Client: Which surface of the target does this binder cover? The target is the RNA-binding protein KhpA from Katanobacteria, and the design is an 86-residue minibinder.

Target sequence: MKEFIEYLIKQIVTRPEEVQVTDTFNEVDNTYNYRVTVSQDDMGLVIGKEGRTIKSIRALTRAKAIKDGVRINLELAEPEGKTEDADL

Starting binder: SNAARVEGFLNSGLDLQNTLRDVAIREKREKGLPAAEARLKRQQREVTDGIVHIVSRKSSAKAVERVRNELEAQEKKNIEALRAAQ

The predicted pose of the binder on its target:
Amino acid sequence: MKEFIEYLIKQIVTRPEEVQVTDTFNEVDNTYNYRVTVSQDDMGLVIGKEGRTIKSIRALTRAKAIKDGVRINLELAEPEGKTEDADL
Amino acid sequence: SNAARVEGFLNSGLDLQNTLRDVAIREKREKGLPAAEARLKRQQREVTDGIVHIVSRKSSAKAVERVRNELEAQEKKNIEALRAAQ
């Protein structure tokens, strides 16, 4: 799953070397949480117009999760240094 | 190249659709054909639309149309396979 998400994101962004996908397992709901980090300049590409690109990524990962027999959640992380700046 | 990128997405879409078909065949045995068919139709369309959207960003209209046609054709084949499965 992690490699699949990396594959999708790397095909979309302009800086594939900055793509990071981390996974954690939530034992309460038996769900793998995937946190995707990309370059700040690539955030708009990953989200896409009206969120259509990130919705497509989520649909494909949901299909992959069915193949792998797992529950997943995918989130796009804020770039480091952005968390407190509403104007950035 | 762009042709290799397009082919990679097409193959990924076909693989996902065929996996969804195999899961649906197992669900047919447990929950019956109507439920399994409705789910497979919905899930395959989500895969097709997702692949087509991603491919359309930087690909020619001809390449996008080819990918859509191949994925939609496979959707239909997989529904027929589900109906025929024991």

Consultant: A mostly helical surface, made of the target's Q11 and I12 and a stretch from R52 to K67. The binder's first helix lies against Q11, A63, K64, I66 and K67, while its second covers I12, R52, T53, S56 and L60. Every structure and binding outcome here is computed, and none is measured. Each mutant is built on the best design so far, the parent, and compared with it.

Client: Should I prioritize L20M when choosing which binders to make?

Consultant: No particular reason; predicted binding is about unchanged. In the binder's first helix, L20 rests against the target's I66. Methionine keeps that contact and also reaches A63, but the binder's V47 loses its contact with the target's L60. Gain and loss may cancel, and the parent keeps leucine.

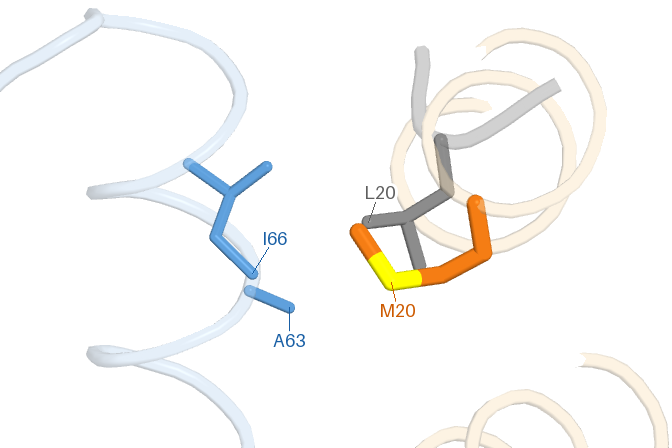
L20M beside the target's A63 and I66, with the old side chain in gray, the new one in orange and target residues in blue. These views use one predicted model apiece and draw its polar contacts as dashes; the text counts only contacts that most of the models share.

Client: Is the V23Y mutant a stronger binder than the parent?

Consultant: No, it is predicted to be about equivalent. Valine and tyrosine both lean on the target's I66 from this first-helix position. The larger ring finds no additional partner, so V23 stays.

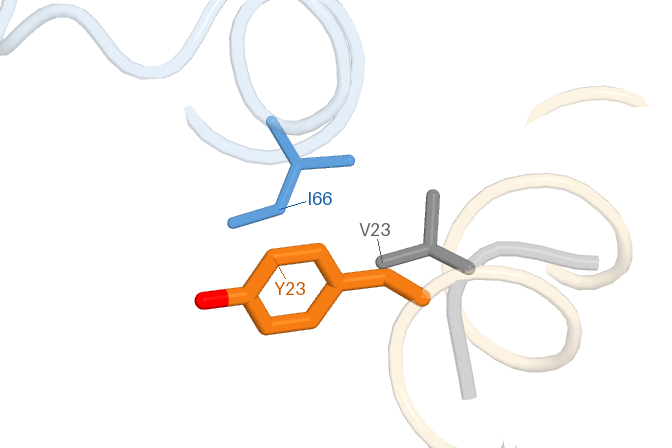
V23Y next to the target's I66.

Client: Relative to the parent, is G8I a tighter or a looser binder?

Consultant: Neither; its modelled affinity roughly matches. G8, in the first helix, only grazes the target's Y7. Isoleucine supplies a side chain that settles against that ring, but the added contact brings no clear benefit and the edit is left behind.

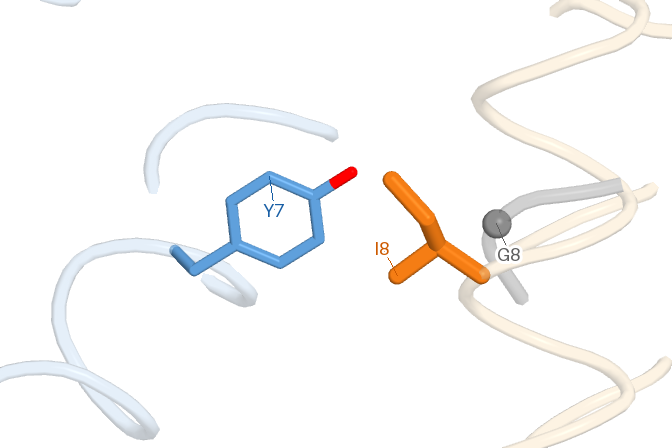
G8I with the target's Y7.

Client: Where does V47M land relative to the parent?

Consultant: Below it in predicted binding. V47 sits in the second helix against the target's L60, and methionine touches the same residue, so the contacts alone don't explain the drop. A compact, branched side chain may fit here more easily than a long, flexible one. Valine stays.

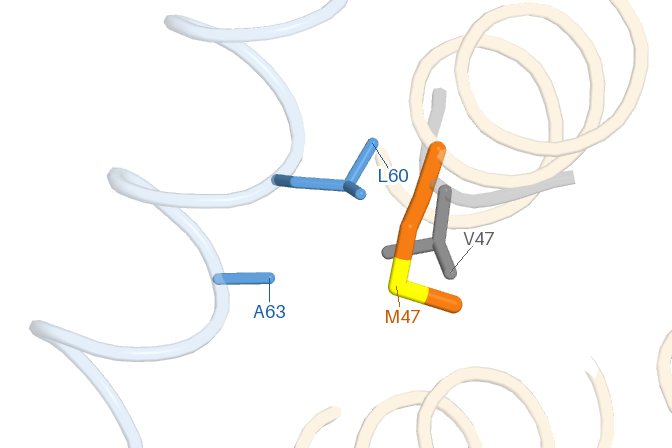
V47M near the target's L60 and A63.

Client: Should E46K be high on my list to make?

Consultant: No, deprioritize it; predicted binding falls sharply. E46, in the second helix, lies at the fringe of the target's A59 and R62, and with lysine the binder has no reliable placement on the target. Replacing a negative charge with a positive one near an arginine plausibly turns attraction into repulsion, which needs little direct contact. The parent keeps E46.

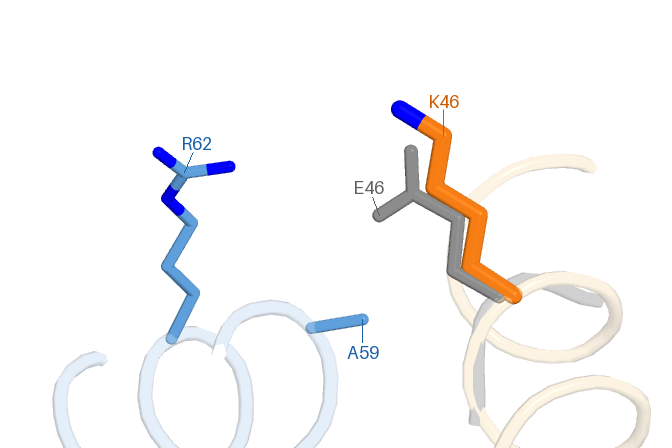
E46K alongside the target's A59 and R62.

Client: Does G50A bind more strongly than the parent?

Consultant: No, it is predicted to be weaker. G50, in the second helix, hardly reaches the target's S56 and L60, whereas alanine's methyl group presses on both. Meanwhile the binder's V47 comes away from L60, and its R57 gains a hydrogen bond to the backbone of the target's L45. This suggests that the helix shifts to accommodate the methyl, at a net cost in this parent. The edit is set aside.

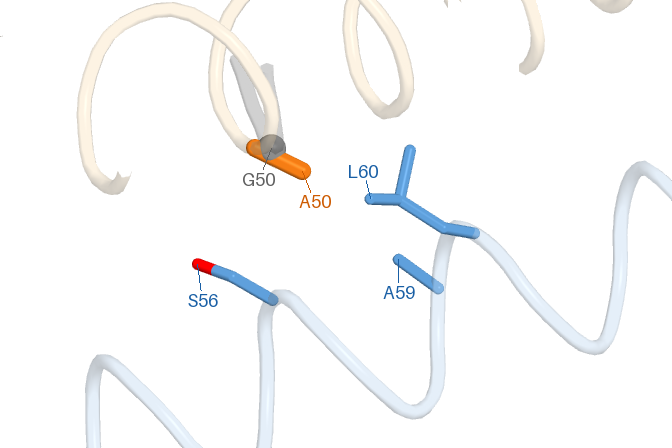
G50A facing the target's S56, A59 and L60.

Client: Is G50H tighter or looser than the parent?

Consultant: Far looser, by prediction. Where glycine just brushes the target's S56 and L60, histidine leaves no dependable bound arrangement. Its ring is probably too large for the gap between the helices, and it is not kept.

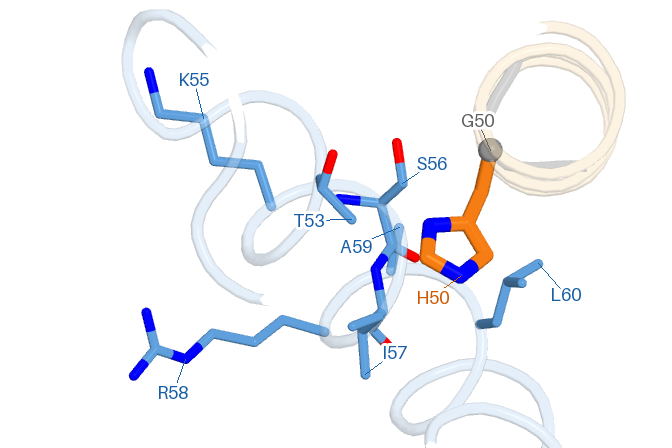
G50H laid onto the earlier design's pose, among the target's T53, K55, S56, I57, R58, A59 and L60.

Client: Where does G50T rank against the parent?

Consultant: Far below it in the predictions. Again the complex is too uncertain for contacts to be read. Threonine is smaller than histidine, but it branches right beside the backbone, where it would likely crowd the target's S56 and L60. The parent is unchanged.

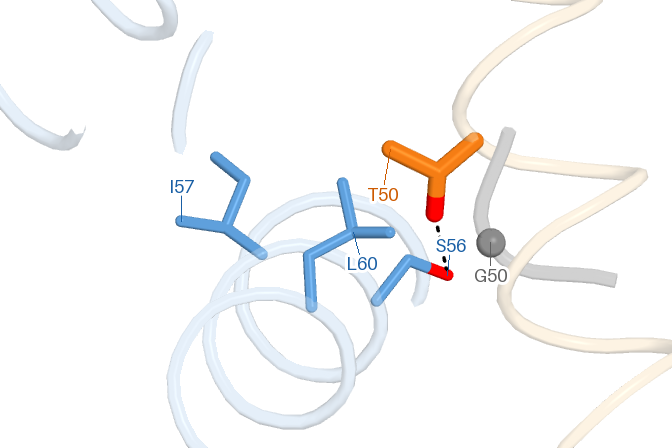
G50T with the target's S56, I57 and L60.

Client: Should I give H53Q priority?

Consultant: No; expected binding falls. From the second helix, H53 lies against the target's R52 and T53 and hydrogen-bonds to both the side chain and the backbone of T53. Glutamine keeps a bond to T53 and touches S56, but gives up the backbone bond and the packing against R52 and T53. The ring seems to combine shape and polarity in a way the flexible amide cannot, so H53 stays.

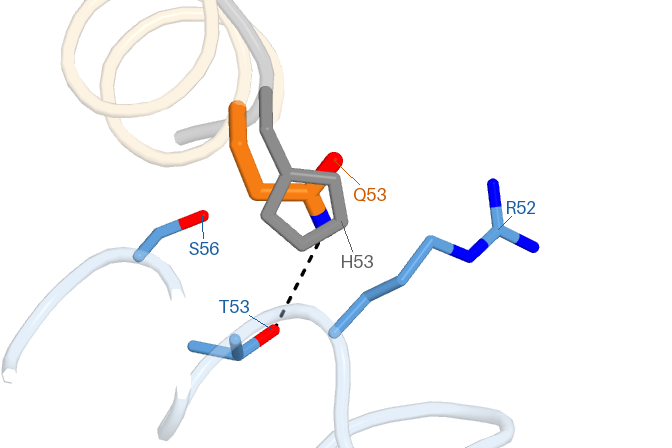
H53Q beside the target's R52, T53 and S56.

Client: Is R57I a stronger binder than the parent?

Consultant: Yes, it is predicted to be stronger. R57, in the second helix, touches the target's I12 and hydrogen-bonds to its backbone. Isoleucine loses the bond but keeps the packing. A compact hydrophobic side chain may suit I12 better than a long, charged one that is costly to immobilize and draw out of water. This mutant becomes the parent.

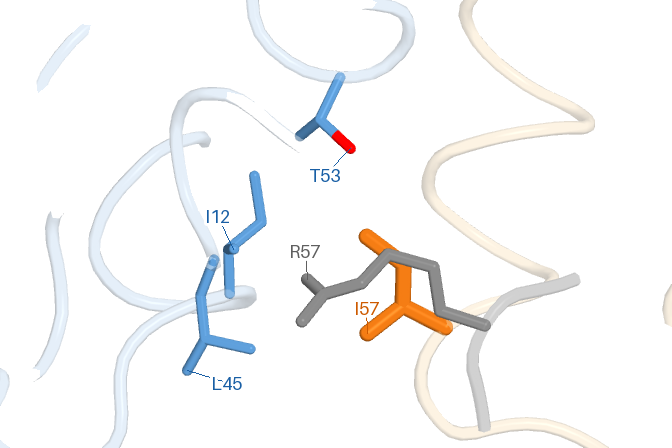
R57I near the target's I12, L45 and T53.

Client: Against that parent, is I57S tighter or looser?

Consultant: Much looser, as modelled. The binder's I57 rests on the target's I12, while the short, polar serine makes no lasting contact with the target. That supports the idea that this position needs enough nonpolar bulk to reach I12. Isoleucine stays.

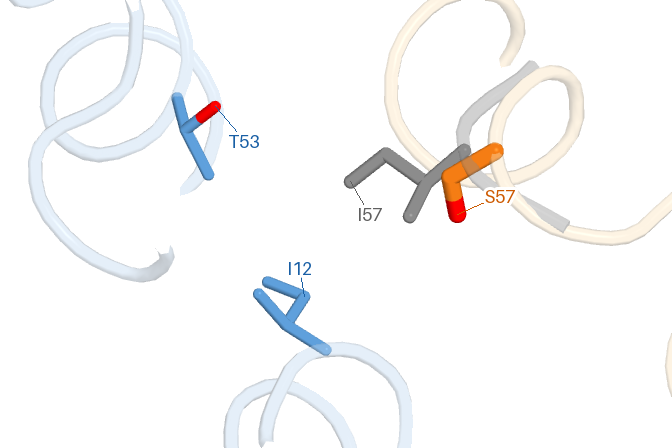
I57S with the target's I12 and T53.

Client: Where does L16A land?

Consultant: Far below the parent in predicted binding. From the first helix, L16 nestles among the target's L60, A63 and K64, whereas alanine only skims A63. Other binder residues also lose their target partners: L20 loses I66, V47 loses L60 and H53 loses S56. Leucine appears to be an anchor that seats both helices, and it is retained.

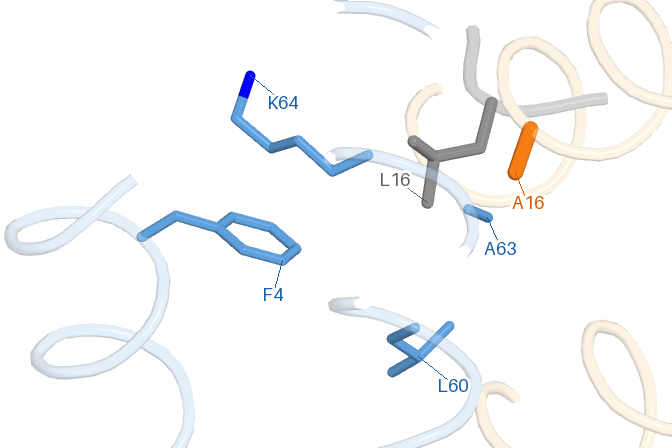
L16A among the target's F4, L60, A63 and K64.

Client: Is R5Y one to prioritize?

Consultant: Not especially; computed binding is about the same. In this parent R5, early in the first helix, makes only glancing contact with the target's Y7 and Q11. Tyrosine lies against Q11, but the binder's H53 loses its contact with the target's S56. It looks like an even trade, and R5 remains.

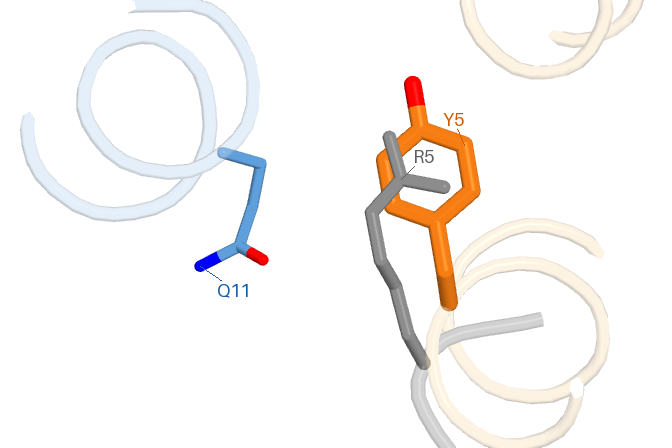
R5Y next to the target's Q11.

Client: Is G50A, made on the parent carrying R57I, a stronger binder than that parent?

Consultant: Yes, here it is predicted to be stronger. Alanine again turns glycine's faint contact with the target's S56 and L60 into packing. This time the binder's V47 holds on to L60 and its L20 gains the target's A63, although H53 loses S56. The two parents given G50A differ only at position 57, so that residue decides whether the methyl helps. Perhaps isoleucine lets the helix accept it without the shift suspected with arginine. G50A joins R57I in the parent.

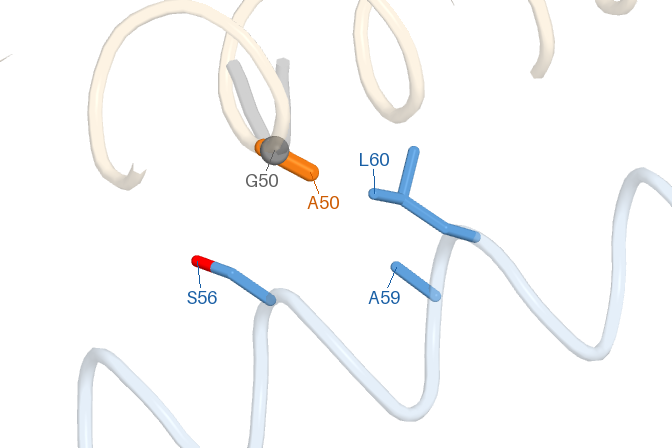
G50A beside the target's S56, A59 and L60.

Client: Is F9L a tighter or a looser binder than the parent?

Consultant: Tighter, by prediction. F9, in the first helix, contacts the target's Y7, L8 and Q11. Leucine packs against Q11 alone, but the binder's backbone now hydrogen-bonds to Y7 at both G8 and L9. The smaller side chain may let the backbone approach more closely. That apparently outweighs the losses elsewhere: the binder's V23 leaves the target's K67, I54 leaves S56, and K58 gives up a hydrogen bond to the I12 backbone. F9L is carried forward.

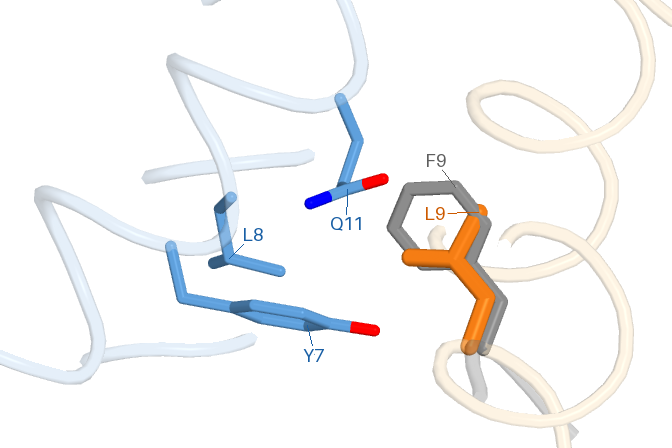
F9L with the target's Y7, L8 and Q11.

Client: Where does R5F stand relative to the parent?

Consultant: Below it in predicted binding. In this parent, R5 both lies against the target's Q11 and hydrogen-bonds to its backbone. Phenylalanine keeps the packing, but its ring cannot make that bond. The binder's G8 and L9 also lose their bonds to the target's Y7, and L9 comes off Q11. New contacts, from the binder's I54 to S56 and from K58 to the Q11 backbone, apparently do not compensate. Arginine may be holding this end of the helix in place, and it stays.

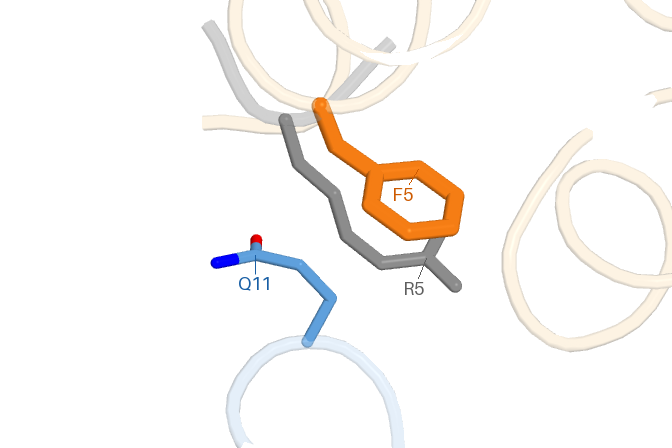
R5F beside the target's Q11.

Client: Which design is best overall?

Consultant: F9L/G50A/R57I, which is predicted to bind far better than the start and has a confidently modelled interface.

Final binder: SNAARVEGLLNSGLDLQNTLRDVAIREKREKGLPAAEARLKRQQREVTDAIVHIVSIKSSAKAVERVRNELEAQEKKNIEALRAAQ

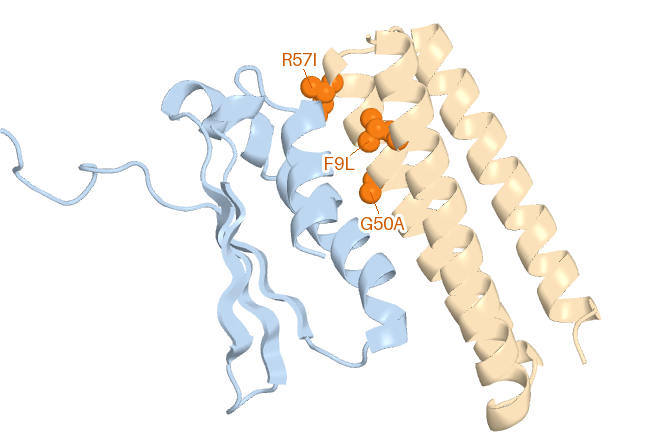
The whole final complex, with the target in pale blue, the binder in pale orange and the side chains of F9L/G50A/R57I as orange spheres.

Client: So what does this target want from a binder?

Consultant: The predictions favor a hydrophobic center of closely fitted side chains. The binder's L16 anchors it among the target's L60, A63 and K64, with V47 and I51 also on L60, and L20 and V23 on I66. Binder position 57 is best as isoleucine, which joins I54 and K58 around the target's I12. Position 50 needs to stay very small: alanine when 57 is isoleucine, glycine when it is arginine.

Around that center, they favor particular polar contacts: the binder's H53 bonding to the target's T53, R5 bonding to the Q11 backbone, and leucine at 9, with which the binder's backbone bonds to Y7.

They argue against bulk or branching at binder position 50, lysine at 46 near the target's R62, and cutting down the side chains at 16 or 57. Methionine at 47, glutamine at 53 and phenylalanine at 5 carry smaller predicted costs, while the larger side chains tried at 8, 20 and 23 offer no expected gain.